Student: The target is a DnaK suppressor protein-like sequence (partial length) from Desulfuromonas.

Target: MNKSQRQRIKRRIEAQLTCFERQARQGQLSRGDLLRSFRLRSALARVDSESFGRCLRCEQPLNFDLLQNHPERMICGECLNRS

Starting minibinder: MEVEEIIDYEELKEFFREFMELLEEMEEEVEDPEDREFLRIMKARAREIYKQVGNPGYVEKYFRENPEAKFDFMGFWRLWKRFLRR

Tutor: Every structure and outcome here comes from computation, not measurement.

Student: What is the net effect on binding of Phe38Asp in the binder?

Tutor: A predicted loss, so the parent stays. The binder's Phe38, on helix 2, lies against the target's Leu35, Phe38, Arg39, Ser42 and Met74. With aspartate, no reliable pose emerges. A small, charged group probably cannot replace a ring on this largely hydrophobic patch.

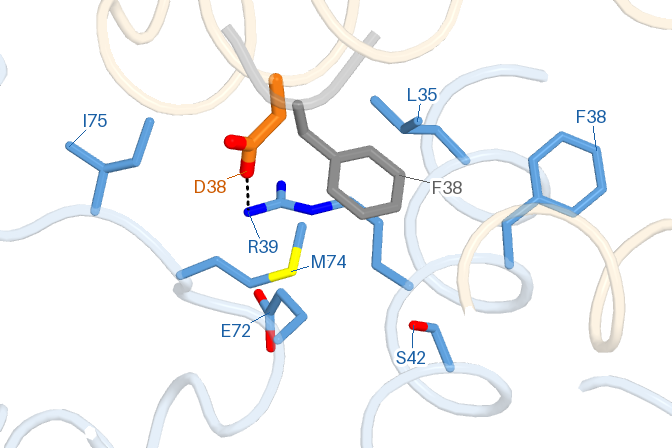
Phe38Asp near target Leu35, Phe38 and Met74, with the old side chain gray, the new one orange and target residues blue. Only one of the repeated predictions is pictured each time, with dashes for its possible hydrogen bonds; some don't hold up in repeat predictions, and the text doesn't count them.

Student: What would you expect Glu34Asp to do?

Tutor: Probably strengthen binding greatly, and it becomes the parent. This helix 2 glutamate forms salt bridges with target Arg39 and Arg73. Aspartate keeps the Arg39 bridge and adds hydrogen bonds to the backbone of target Met74 and Ile75. The shorter side chain seems to place its carboxylate where that loop can hold it.

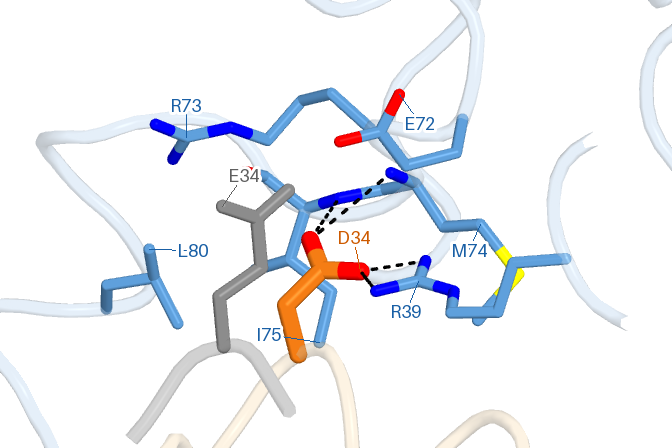
Glu34Asp with target Arg39, Arg73, Met74 and Ile75.

Student: Is Phe38Met expected to enhance or reduce affinity?

Tutor: Expected to reduce it sharply. Methionine touches target Arg39, Leu56 and Met74 but loses Leu35, Phe38 and Ser42. The binder shifts, and its Phe19 and Leu22 leave the target's Phe38. Hydrophobicity alone seems insufficient without a broad ring.

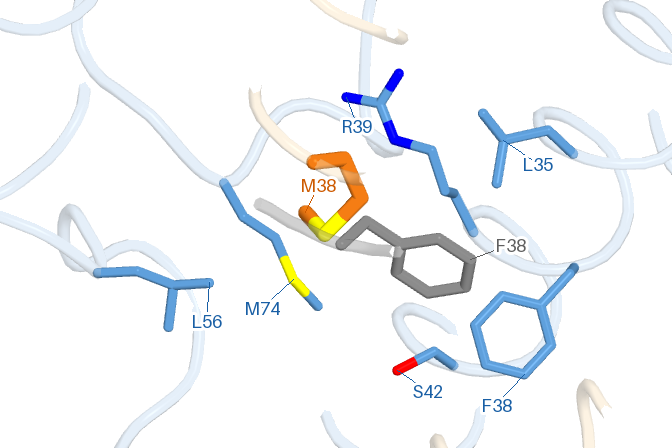
Phe38Met with target Leu35, Phe38, Leu56 and Met74.

Student: How does Asp72Asn affect binding overall?

Tutor: No net effect is predicted, so it is not kept. On helix 4, asparagine still touches target Ser42 but loses aspartate's salt bridge with Arg46. That bridge apparently contributes little in this geometry.

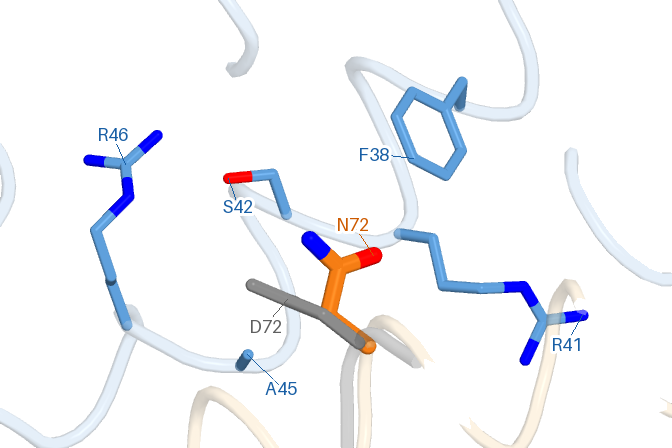
Asp72Asn with target Ser42 and Arg46.

Student: What would Phe83Tyr do, if anything?

Tutor: Probably nothing, and the parent stands. Near the end of helix 4, either ring rests on target Ala24 and Arg25. Tyrosine also reaches Glu21, but its hydroxyl finds no hydrogen bond to the target.

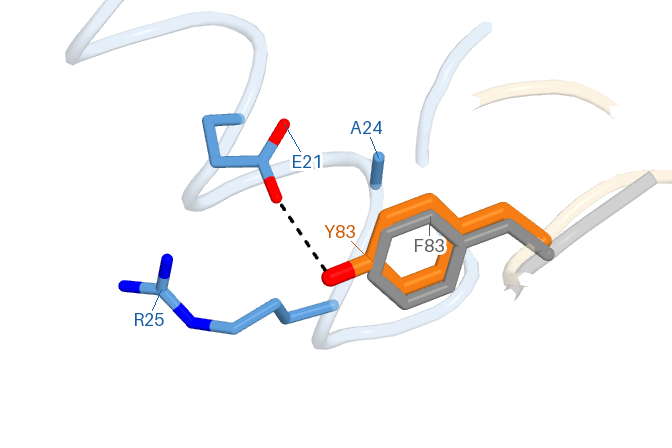
Phe83Tyr with target Glu21, Ala24 and Arg25.

Student: Should Leu39Pro raise or lower affinity?

Tutor: It is expected to lower it greatly. The binder's Leu39 sits against target Leu35, whereas the proline variant has no dependable pose. Proline lacks a backbone amide hydrogen and may distort helix 2 right beside the binder's Phe38.

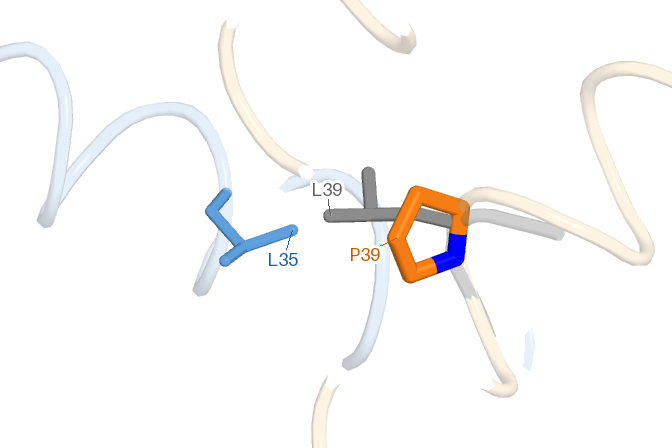
Leu39Pro, overlaid on the parent's pose, with target Leu35.

Student: What is the net effect of Glu37Tyr?

Tutor: A predicted loss. This helix 2 glutamate pairs with target Arg57 and touches Met74 and Ile75. Tyrosine keeps only Ile75, suggesting that a neutral ring suits this spot less well than a flexible acid.

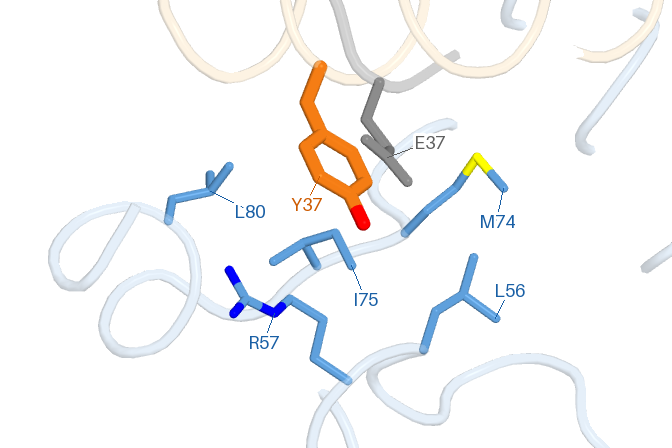
Glu37Tyr with target Arg57, Met74 and Ile75.

Student: What do you expect from Asp72Glu?

Tutor: Probably stronger binding, making it the new parent. Glutamate retains the salt bridge with target Arg46, adds a hydrogen bond to Ser42 and touches Ala45. The binder's Phe71 also gains a backbone hydrogen bond with target Arg41. Since removing the charge hardly mattered, the extra reach is the likely benefit.

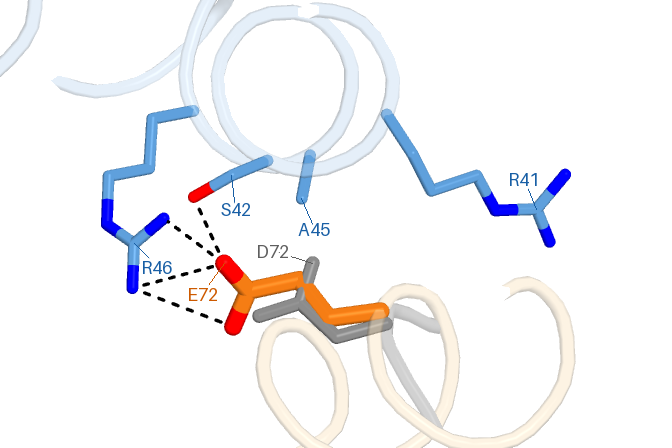
Asp72Glu with target Arg41, Ser42, Ala45 and Arg46.

Student: Would Phe19Tyr enhance or reduce affinity?

Tutor: It is expected to reduce it. Both rings contact the target's Phe38 from helix 1, but with tyrosine, binder Phe71, Glu72 and Leu79 lose contacts while others form. The hydroxyl may unsettle the surrounding hydrophobic packing.

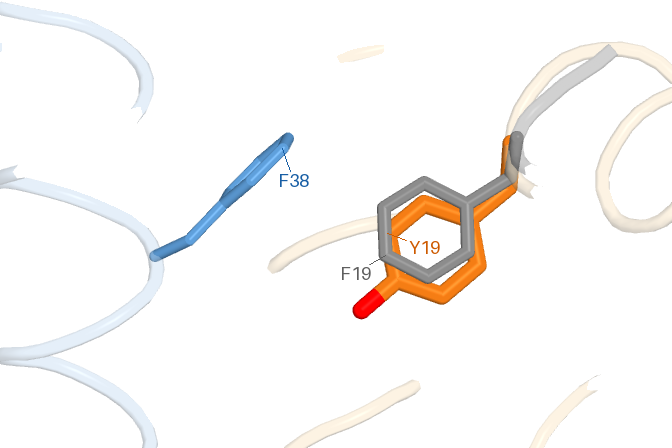
Phe19Tyr with the target's Phe38.

Student: On balance, what does Phe38Leu do?

Tutor: It brings a large predicted loss. The ring's fit across target Leu35, Phe38, Arg39, Ser42 and Met74 gives way to an uncertain pose. Like methionine, leucine probably offers too little flat surface.

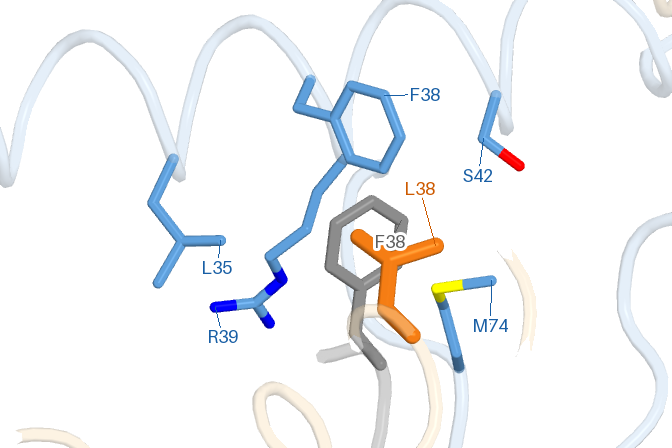
Phe38Leu with target Leu35, Phe38 and Met74.

Student: What might Leu39Phe do to binding?

Tutor: Probably weaken it greatly. Phenylalanine touches target Leu35 just as leucine does, but the binder's neighboring Phe38 loses that contact. Crowding is plausible, though the contacts do not fully explain so large a drop.

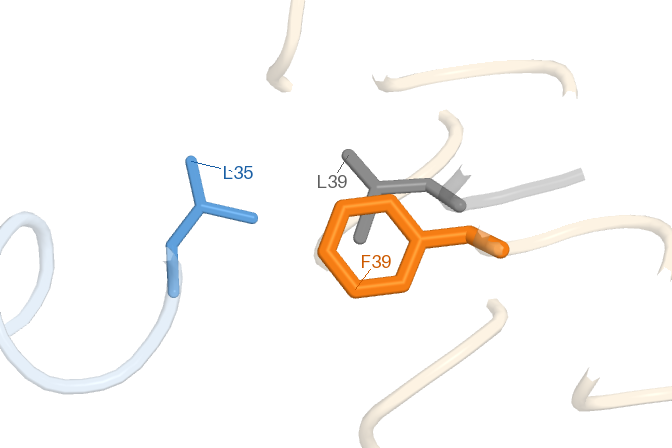
Leu39Phe with target Leu35.

Student: Is Phe83Leu likely to enhance or reduce affinity?

Tutor: It is expected to reduce it sharply. In this parent, the ring lies on target Leu29 and Leu34. Leucine makes no lasting contact, and binder Leu22, Phe76 and Leu79 lose contacts too. As tyrosine was tolerated, an aromatic ring may help seat helix 4.

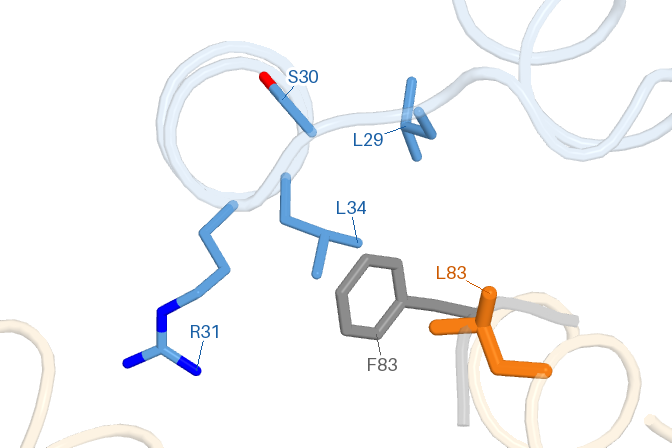
Phe83Leu with target Leu29 and Leu34.

Student: What is the net effect of Phe38Trp?

Tutor: A predicted gain, and this becomes the parent. Tryptophan keeps phenylalanine's contacts with target Leu35, Phe38, Arg39, Ser42 and Met74, and adds a hydrogen bond to Ser42. The indole seems to supply both the broad face this site favors and a well-placed donor.

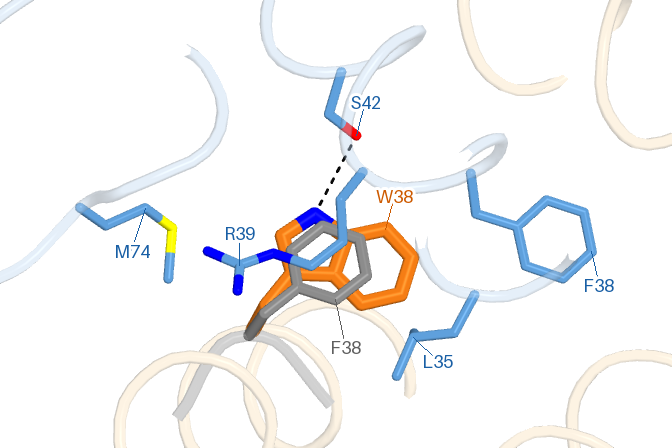
Phe38Trp with target Leu35, Phe38, Arg39, Ser42 and Met74.

Student: What would you expect of Gly75Ser?

Tutor: Probably no change in binding, so it is left out. Glycine on helix 4 only grazes target Arg41, while serine hydrogen-bonds to it. However, binder Phe71 loses its own bond to that arginine, and binder Glu68 its salt bridge with target Arg46. The changes may cancel.

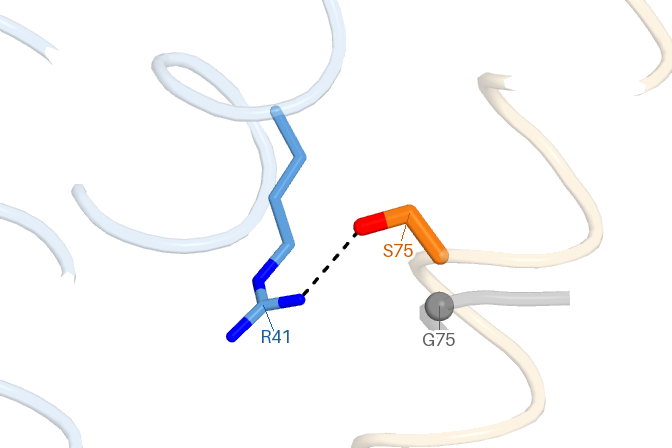
Gly75Ser with target Arg41.

Student: Should Leu79Phe enhance or reduce affinity?

Tutor: It is expected to do neither, and the parent stays. This helix 4 residue trades the target's Phe38 for Ala24, Leu29 and Leu34, apparently an even exchange of hydrophobic contacts.

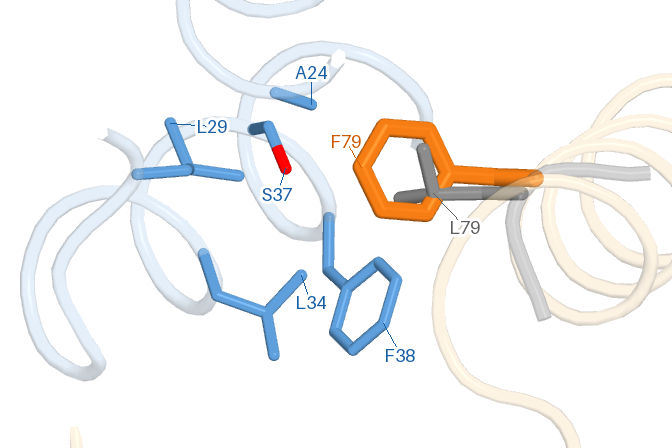
Leu79Phe with target Ala24, Leu29, Leu34 and Phe38.

Student: How does Arg78Asn affect binding overall?

Tutor: No net effect is predicted, so it is not adopted. Asparagine loses helix 4's Arg78 salt bridge with target Glu21 and finds no stable partner. The binder's Arg82 also pairs with Glu21, perhaps making this bridge dispensable.

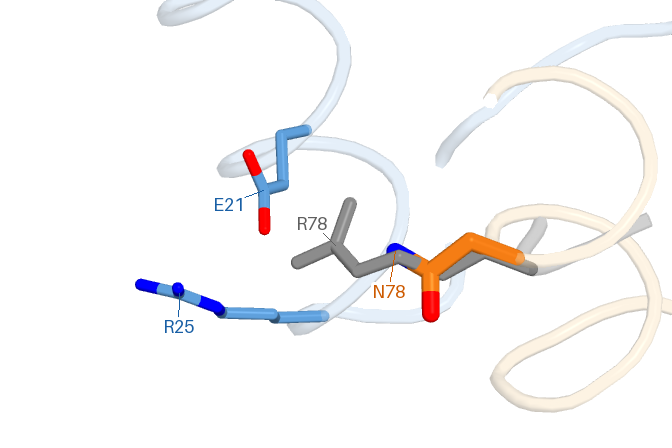
Arg78Asn with target Glu21 and Arg25.

Student: What would Asp35Tyr do?

Tutor: Probably weaken binding greatly, so it is dropped. This helix 2 aspartate touches target Leu35 and forms salt bridges with Arg36 and Arg39. Tyrosine merely leans on Arg39, and binder Leu22 and Met26 lose contacts. Both lost charge and added bulk could contribute.

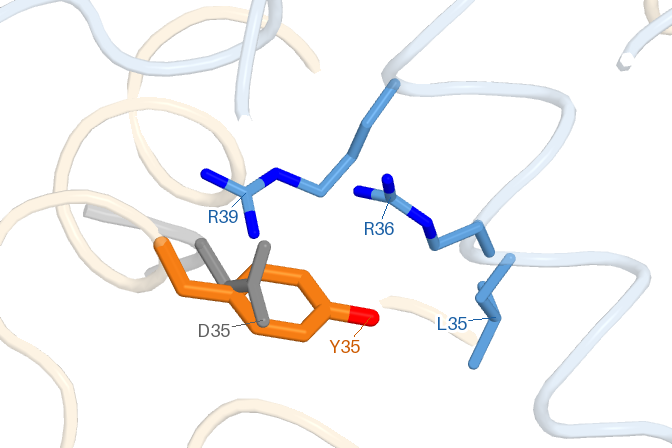
Asp35Tyr with target Leu35, Arg36 and Arg39.

Student: Which design comes out best?

Tutor: The one carrying Glu34Asp, Asp72Glu and Phe38Trp. It has a confidently modelled interface and is predicted to bind far better than the start.

Its sequence: MEVEEIIDYEELKEFFREFMELLEEMEEEVEDPDDREWLRIMKARAREIYKQVGNPGYVEKYFRENPEAKFEFMGFWRLWKRFLRR

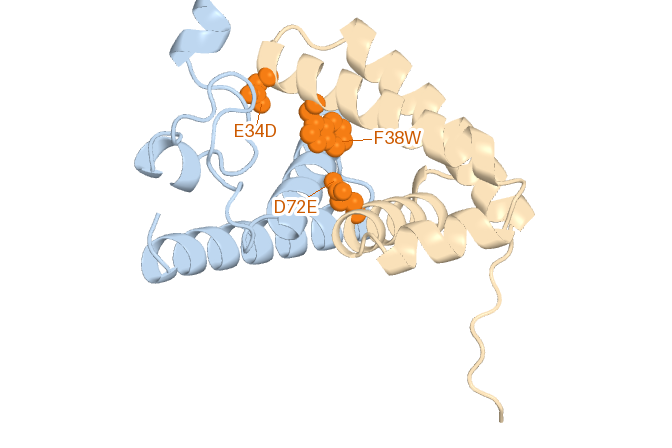
The final complex, with the target pale blue, the binder pale orange and the mutated side chains as orange spheres.

Student: What does this target want from a binder?

Tutor: The predictions favor a large aromatic at binder position 38, with tryptophan best among those tried, covering the target patch around Leu35, Phe38 and Met74 and bonding to Ser42. Beside it, they favor phenylalanine at 19 and leucine at 39, with an aromatic ring farther away at 83.

They also favor acids of suitable length facing the target's arginines: aspartate at binder position 34 for Arg39 and the Met74–Ile75 backbone, aspartate at 35 for Arg36 and Arg39, and glutamate at 72 for Ser42 and Arg46. Binder positions 75, 78 and 79 tolerate the mutations tried, without gain.

The predictions argue against nonaromatic residues at binder position 38, proline or phenylalanine at 39, leucine at 83, and tyrosine at 19, 35 or 37.